# Binding a mixed apolar and charged face of an AbiEii/AbiGii toxin family protein

This site asks a binder to cover exposed aromatic and aliphatic side chains while accommodating the arginines, histidines and carboxylates beside them. Burying the first group sheds ordered water, whereas burying the second is costly unless new polar partners are supplied. The target is a nucleotidyl transferase AbiEii/AbiGii toxin family protein from an uncultured Roseobacter species, possibly one domain of it. All structures and binding outcomes here are computational estimates, and none has been measured.

Target sequence: MPECTFWEKATAIHAYCLKGTFCGGGRCARHWYDLDCLDCIAIASEAIVDCRLAEDFANHKQHFFRETDQDGNVINCQAAVSGALYLIPSGEALEALTHDYQRMREAGLLQSDVLSFDTPIERTSNPQDRANAAHN

Starting binder: SLRRALQLFLFNQESIKNYFLDQVDFEDPKYKELEKRIDKTGDDYFRIFEKNILGDDSLSYEERDKRSIELLLIVKAKMQEIINEEFA

Structure prediction before any mutation:
């Protein structure tokens, strides 16, 4: 279900941005690529207006994960779907994601010939702003 | 509705899968096999969801919802076991 995937990606990205640092397996950067693809084919627009789906998904997701931000506060998935979505990495997180994205591209794991991580990030402010306006 | 139950199960199963795979170095020689095992577990438990939760007409929406969450917790536990076996 393509429209299902938007909120899955958006809430995952939201959590990563609030954690601020992650030196895991390097796969996380693909979620920005995937979100951009969903927005390009208008799937994001359809998901953004389905406020009930977003709320139901966030309520379900809280049963499976307890992730914390840089201050030790539990990351609120409901905030992500109700006007406080945060998709733009910065600082050390951005540096790590940029590096990992390049590794994924060189390994052939991304279907696009995108040259850098800047493009998905530059585009990500648009679905972020639309989701926050629709739900706030 | 049955459509919404399906959507929520698929969303959360994908979230759980990505939670585990995001932690594994994708250049690790074990990654491809790990990914296959995680995907197969997802497929196996989706078939259980289809048969026993989605396909049980006697369940109310609330009962279906509760059972879906319980099944997804099992999916999470099974995927955690797979990770532990490969990297313990």
């Amino acid at each position: 279900m393509p429209e299902c995937t938007f909120w899955e990606k958006a809430t995952a990205i939201h959590a990563y941005c609030l954690k601020g640092t992650f030196c895991g397996g390097g796969r996380c950067a693909r979620h920005w690529y995937d979100l951009d693809c969903l927005d390009c084919i208008a799937i994001a627009s359809e998901a953004i207006v389905d406020c009930r789906l977003a709320e139901d998904f966030a309520n379900h997701k809280q049963h499976f994960f307890r992730e914390t931000d840089q201050d030790g506060n539990v990351i609120n998935c409901q905030a992500a779907v109700s006007g406080a979505l945060y998709l733009i990495p910065s600082g050390e997180a951005l540096e790590a994601l940029t590096h990992d994205y390049q590794r994924m591209r060189e390994a052939g794991l991304l279907q696009s010939d995108v040259l850098s991580f800047d493009t998905p990030i530059e585009r990500t402010s648009n679905p972020q702003d639309r989701a926050n306006a629709a739900h706030n | 509705s049955l459509r919404r139950a399906l959507q929520l199960f698929l969303f959360n199963q994908e979230s759980i899968k990505n939670y585990f795979l995001d932690q594994v170095d994708f250049e690790d020689p074990k990654y491809k096999e790990l990914e296959k095992r995680i995907d197969k577990t997802g497929d196996d438990y989706f078939r259980i969801f289809e048969k026993n939760i989605l396909g049980d007409d006697s369940l109310s929406y609330e009962e279906r919802d509760k059972r879906s969450i319980e099944l997804l917790l099992i999916v999470k536990a099974k995927m955690q076991e797979i990770i532990n076996e490969e990297f313990a």

The binder is an 88-residue helical miniprotein. Its helix 1 runs from target L53 and F57 to target R27 and H31, the following loop reaches target R103, and helix 3 lies against target H60 and F64. Each design mutates the incumbent, the best binder so far, and is compared with it.

## Helix 1, from the polar patch to target F57

Binder N18, in helix 1, hydrogen-bonds to target E8 and R27 and rests on target H31. With N18I, the design is less likely to bind, by the model. Isoleucine keeps the H31 contact but cannot hydrogen-bond, which probably leaves the charged pair less well satisfied.

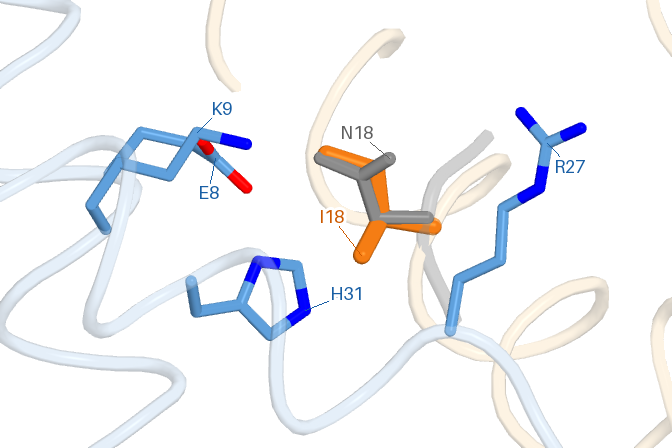
N18I beside target E8, R27 and H31, with the old side chain gray, the new one orange and target residues blue. Dashes in these pictures mark polar contacts in a single prediction; the text follows the consensus of the predictions, so the two can differ.

F11H+L21N+K76A replaces binder residues that touch, respectively, the target patch of E3, C4, L53 and F57, target R27, and the backbone of target F64. The combination is expected to reduce affinity greatly. No reliable binding pose emerges, so the loss of apolar surface is only a possible cause.

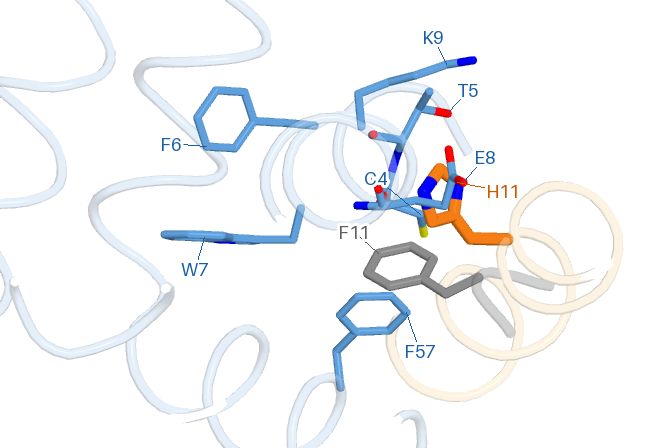
F11H, laid onto the earlier pose, near target C4, T5 and F57.

S15L+D22R+E27R alters a contact with target F65 and two salt bridges, from binder D22 to target R27 and from binder E27 to target R103. The model makes this design far less likely to bind and cannot place it with confidence. Charge repulsion may contribute, although no one mutation can be blamed.

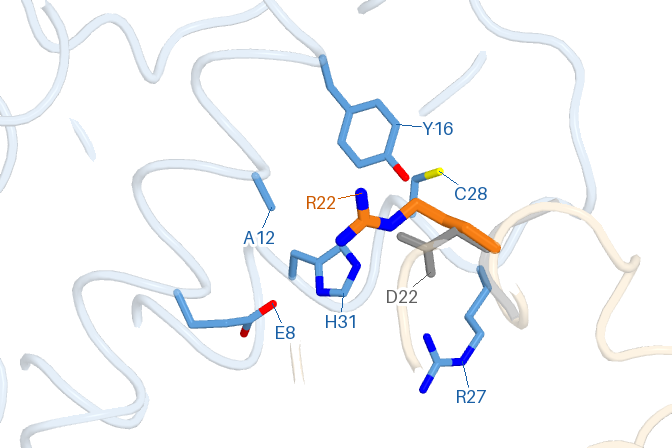
D22R, laid onto the earlier pose, near target Y16, R27 and H31.

D22S changes that aspartate alone. Besides its salt bridge, it hydrogen-bonds to target Y16 and H31 and lies against target C28. Predicted affinity falls. Serine retains only the Y16 bond, and binder N18 and L21 lose contact with target R27. Binder E35 pairs with that arginine instead, apparently without replacing the network.

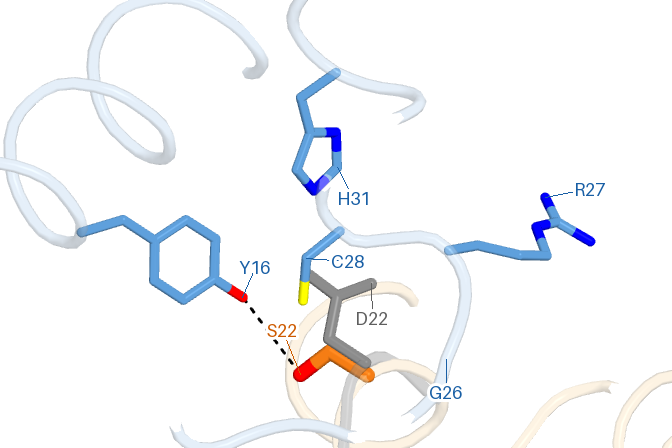
D22S among target Y16, R27, C28 and H31.

In F11Y+E14Y+F26Q, binder F11 starts on its largely apolar patch, E14 beside the like-charged target E8, and the loop residue F26 on target G26, R103, M104 and L109. Binding becomes less likely, by the model. Y11 bonds to the target backbone but leaves L53, Y14 rests on E8, and Q26 touches only target R27 and L109. Lost apolar packing at either 11 or 26 could account for this.

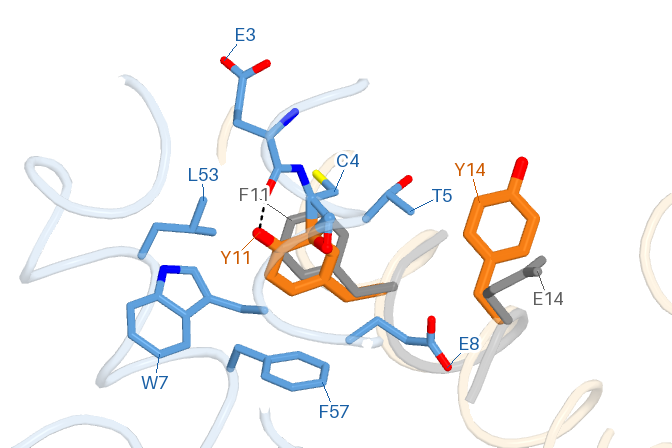
F11Y+E14Y near target E3, C4, E8 and F57.

F11L alone replaces the ring lying against target E3, C4, L53 and F57. It is expected to enhance affinity and becomes the incumbent. Leucine gives up E3 but keeps the rest, while binder L8 reaches target L53 and binder N12 gains a hydrogen bond to target H60. A smaller apolar side chain seems to let the helix seat better.

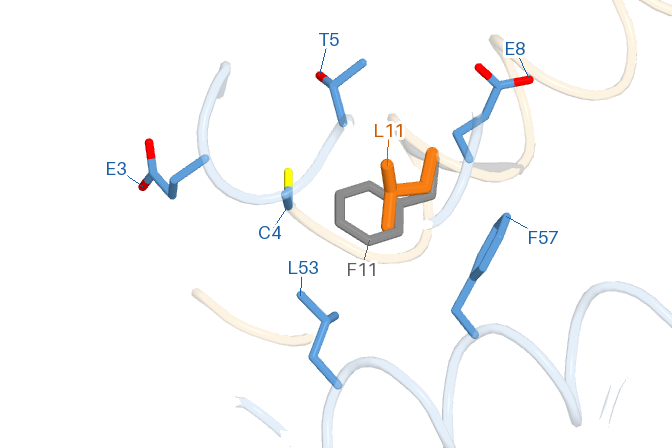
F11L against target C4, L53 and F57.

## Helix 3 and the flanks of helix 1

L21E+Y31D+D65T changes two binder residues that contact target R27 and, in helix 3, one that hydrogen-bonds to target H60. Predicted affinity is essentially unchanged, and the incumbent stays. The new side chains make little or no contact, while binder N18 and D22 switch from target R27 to target R30. This exchange of arginines may offset the losses.

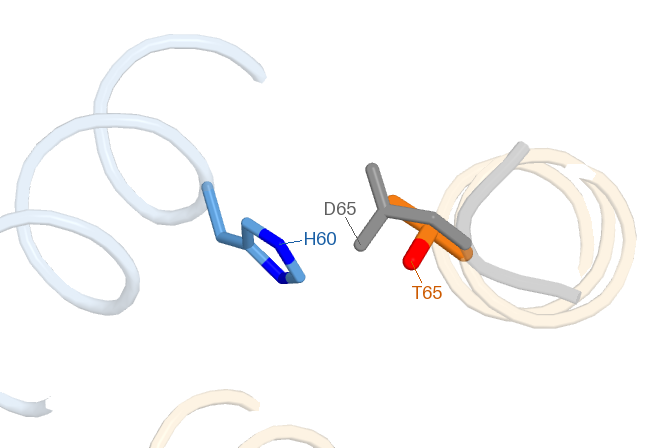
D65T beside target H60.

Binder I16 lies on target F64 and F65, Y61 grazes target D56, and K76 bonds to the F64 backbone. Replacing them through I16K+Y61L+K76Y is expected to reduce affinity. K16 keeps only F64, L61 makes no lasting contact, and Y76 trades the hydrogen bond for contact with F65. A charge beside the aromatic pair and the missing bond are both plausible costs.

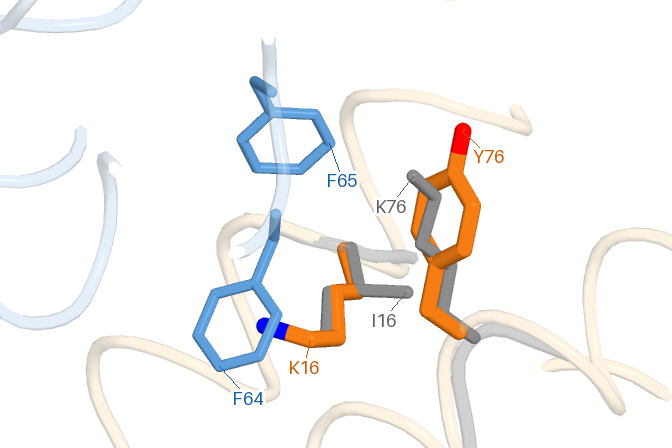
I16K+K76Y around target F64 and F65.

L10Y+D65E+A88L involves a leucine that brushes target M1, the aspartate bonded to target H60, and a terminal alanine with no steady contact. This design is more likely to bind, by the model, and all three mutations carry forward. Y10 settles on M1, E65 preserves the H60 bond, and L88 remains off the interface. The tyrosine's broader surface may help, but its effect is not isolated.

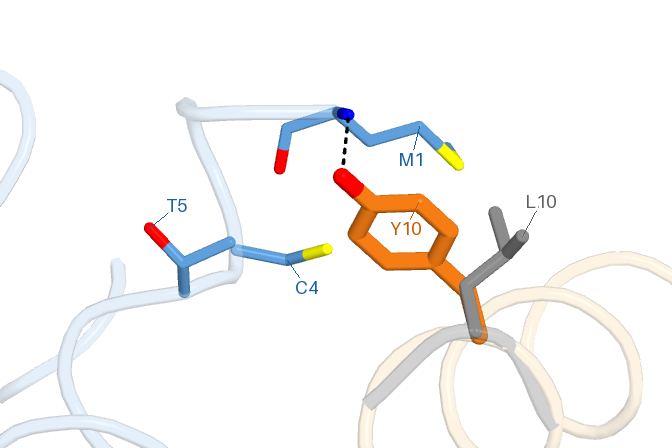
L10Y near target M1, C4 and T5.

L11F restores phenylalanine where binder leucine now touches target C4, T5, L53 and F57. Affinity is expected to drop. The ring keeps these contacts and adds target E3, so the contacts alone do not explain the loss. Together with F11L, it suggests that fit matters more here than bulk.

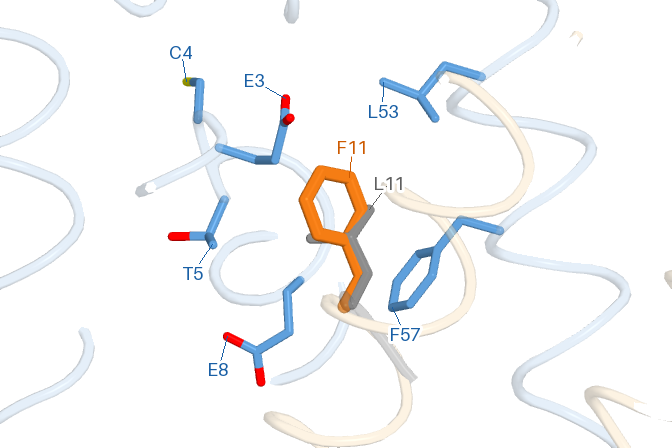
L11F against target E3, C4, L53 and F57.

## The central loop and the target histidines

S15W+D22Y+Q23F puts aromatics in place of binder S15, now on target E8, binder D22, bonded to target Y16, R27 and H31, and binder Q23, barely reaching target G25. The modelled likelihood of binding falls sharply. W15 finds target F57, K61 and F65, and F23 contributes little. Y22 lies across the polar patch without the aspartate's side-chain bonds, a likely cost given D22S.

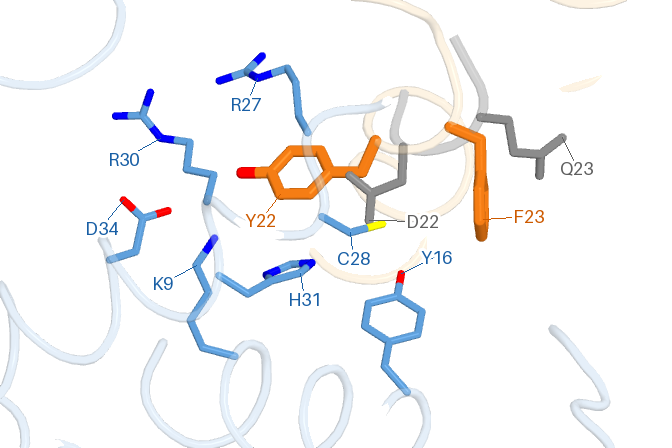
D22Y+Q23F near target Y16, R27, C28 and H31.

Binder E65 both touches and hydrogen-bonds to target H60. E65M leaves expected affinity about level and is not adopted. Methionine keeps the packing without the bond, suggesting that this bond contributes little.

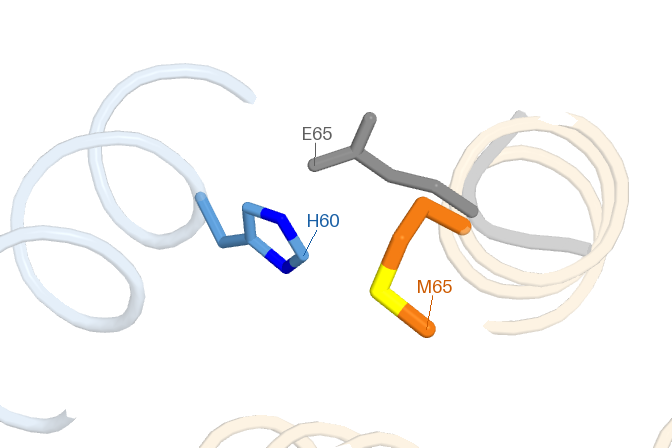
E65M beside target H60.

Y10H+F26H+L72E changes binder residues resting on target M1, on the target surface around R103, M104 and L109, and on target F64, respectively. By the model, the design is much less likely to bind. H10 hardly reaches M1, H26 makes only hydrogen bonds to the backbone of target G25 and G26, and E72 sets a carboxylate against F64. All three reduce apolar character, so the cost may be shared.

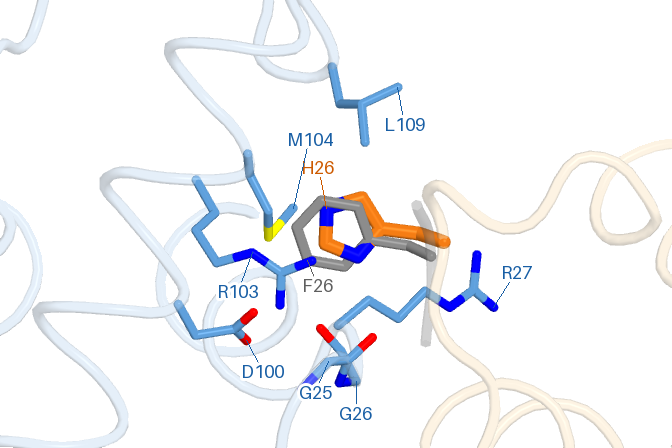
F26H near target G25, G26, R103, M104 and L109.

E27K reverses the charge of the binder loop residue that forms a salt bridge with target R103. The model finds no clear difference in binding, so the incumbent stands. Lysine lies against R103 despite their like charges. The salt bridge appears dispensable, perhaps because water screens charges here.

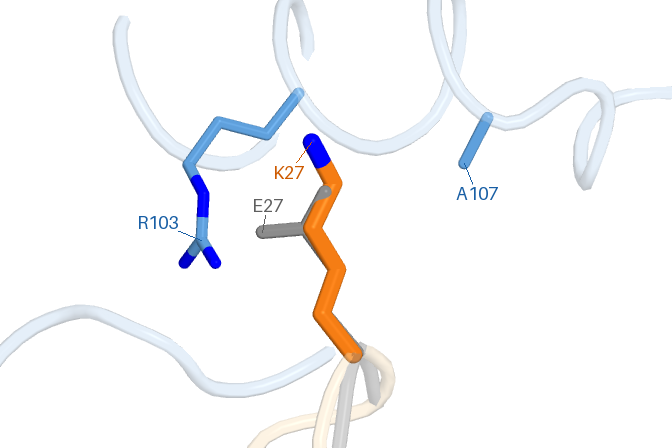
E27K beside target R103.

## The start of helix 1 and the interface rim

Binder E14 rests against target E8. With E14L, binding is about as likely as before, by the model, and the mutation is not kept. Leucine touches target T5 and E8, but neither the added contact nor removal of a like charge seems to matter much.

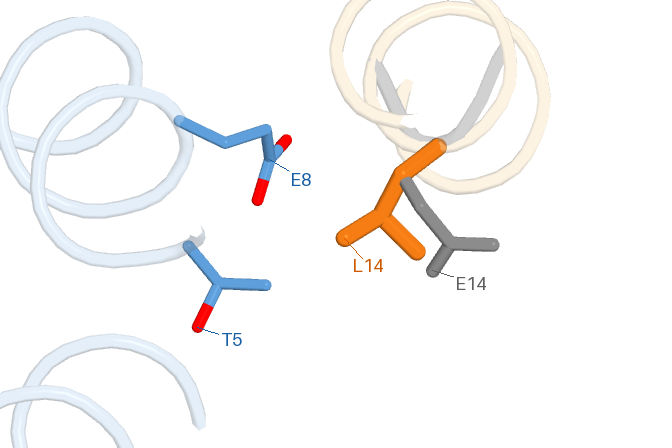
E14L beside target T5 and E8.

L6V shortens a binder side chain that only skims target M1. Expected affinity holds steady, and L6 stays. Valine sits against M1, a peripheral contact that probably adds little.

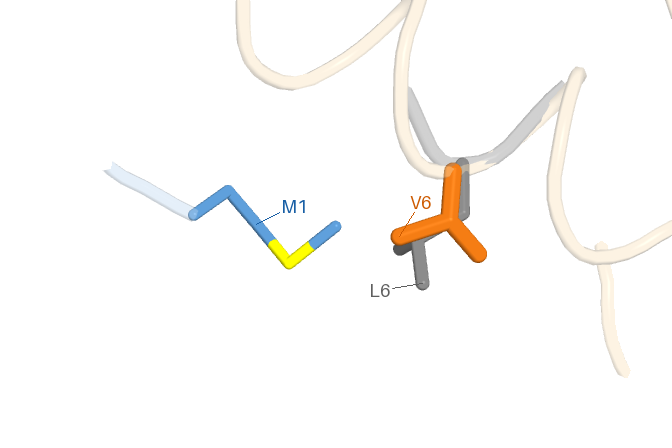
L6V beside target M1.

L11K introduces a charge where binder leucine meets target C4, T5, L53 and F57. It is expected to reduce affinity. Lysine hydrogen-bonds to T5 but loses L53, as does binder L8. One new bond presumably cannot pay for lost packing and an amine in this apolar patch.

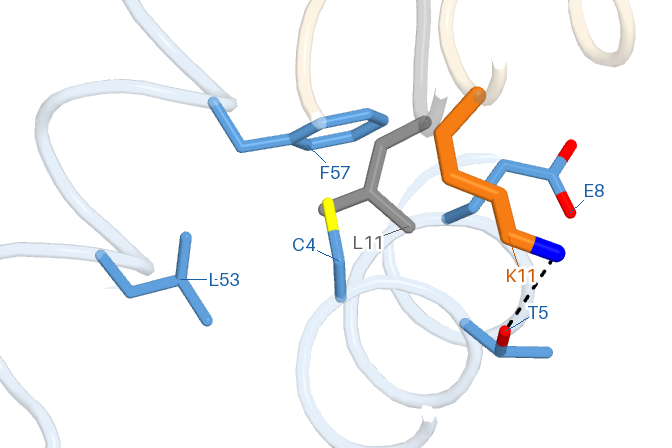
L11K among target C4, T5, L53 and F57.

E27R+Y45K+L73D replaces the binder's salt-bridge partner for target R103, a helix 2 tyrosine off the interface, and a helix 3 leucine on target F64. The combination is expected to enhance affinity and becomes the incumbent. Binder R27 lies against target R103, K45 makes no steady contact, and D73 hydrogen-bonds to target H63. Binder N12 and S15 also gain packing on target H60 and F57, respectively. Since E27K was neutral, the new bond or closer seating may matter more than the charge reversal, but neither is isolated.

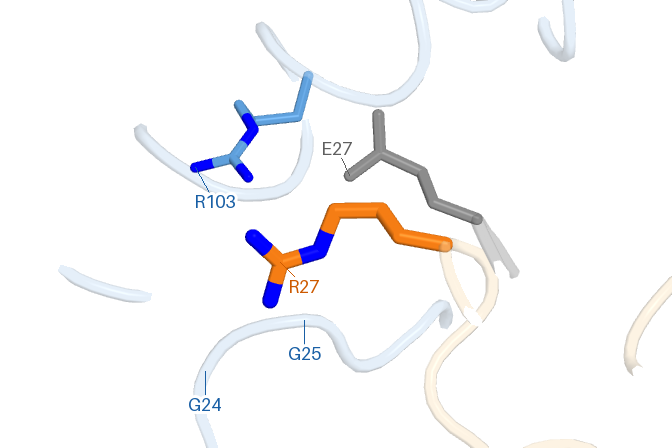
E27R near target G25 and R103.

Binder L8 nestles among target L53, D56, F57 and H60. L8F makes binding far less likely, by the model. The ring touches only H60, and binder N12 and E65 both lose their bonds to that histidine. Phenylalanine is probably too large for the recess.

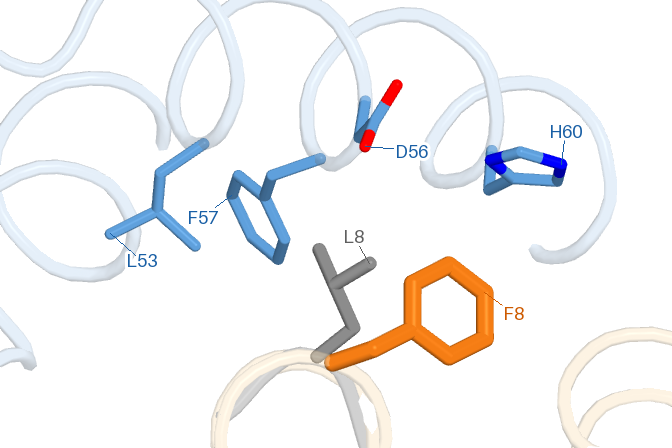
L8F near target L53, D56, F57 and H60.

## What the site favors

The best design carries L10Y+F11L+E27R+Y45K+D65E+L73D+A88L. It has a confidently modelled interface and is predicted to be far more likely to bind than the starting binder.

Final sequence: SLRRALQLFYLNQESIKNYFLDQVDFRDPKYKELEKRIDKTGDDKFRIFEKNILGDDSLSYEEREKRSIELLDIVKAKMQEIINEEFL

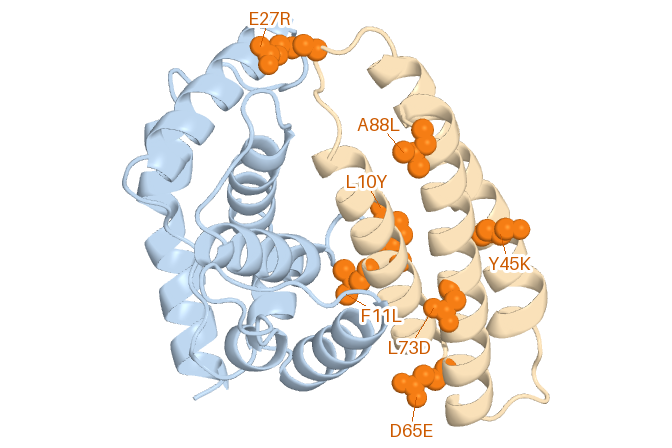
The final complex, with the target pale blue, the binder pale orange and side chains that differ from the start as orange spheres.

The predictions favor leucines at binder positions 8 and 11 against target L53 and F57, an asparagine at 18 bridging target E8 and R27, and an aspartate at 22 engaging target Y16, R27 and H31. Single mutations support each of these choices. Evidence from combined mutations, which is less certain, favors F26 on target M104 and L109, apolar I16 and L72 on target F64, Y10 on target M1, and D73 beside target H63. Binder positions 6, 14, 27 and 65 tolerate the single substitutions tried, even a charge reversal at 27.

The model disfavors aromatic rings at binder positions 8 and 11, a charge at 11, and side chains at 18 or 22 that abandon the polar network. It prefers closely fitting aliphatic groups on the apolar patch and matched hydrogen-bond partners around target R27.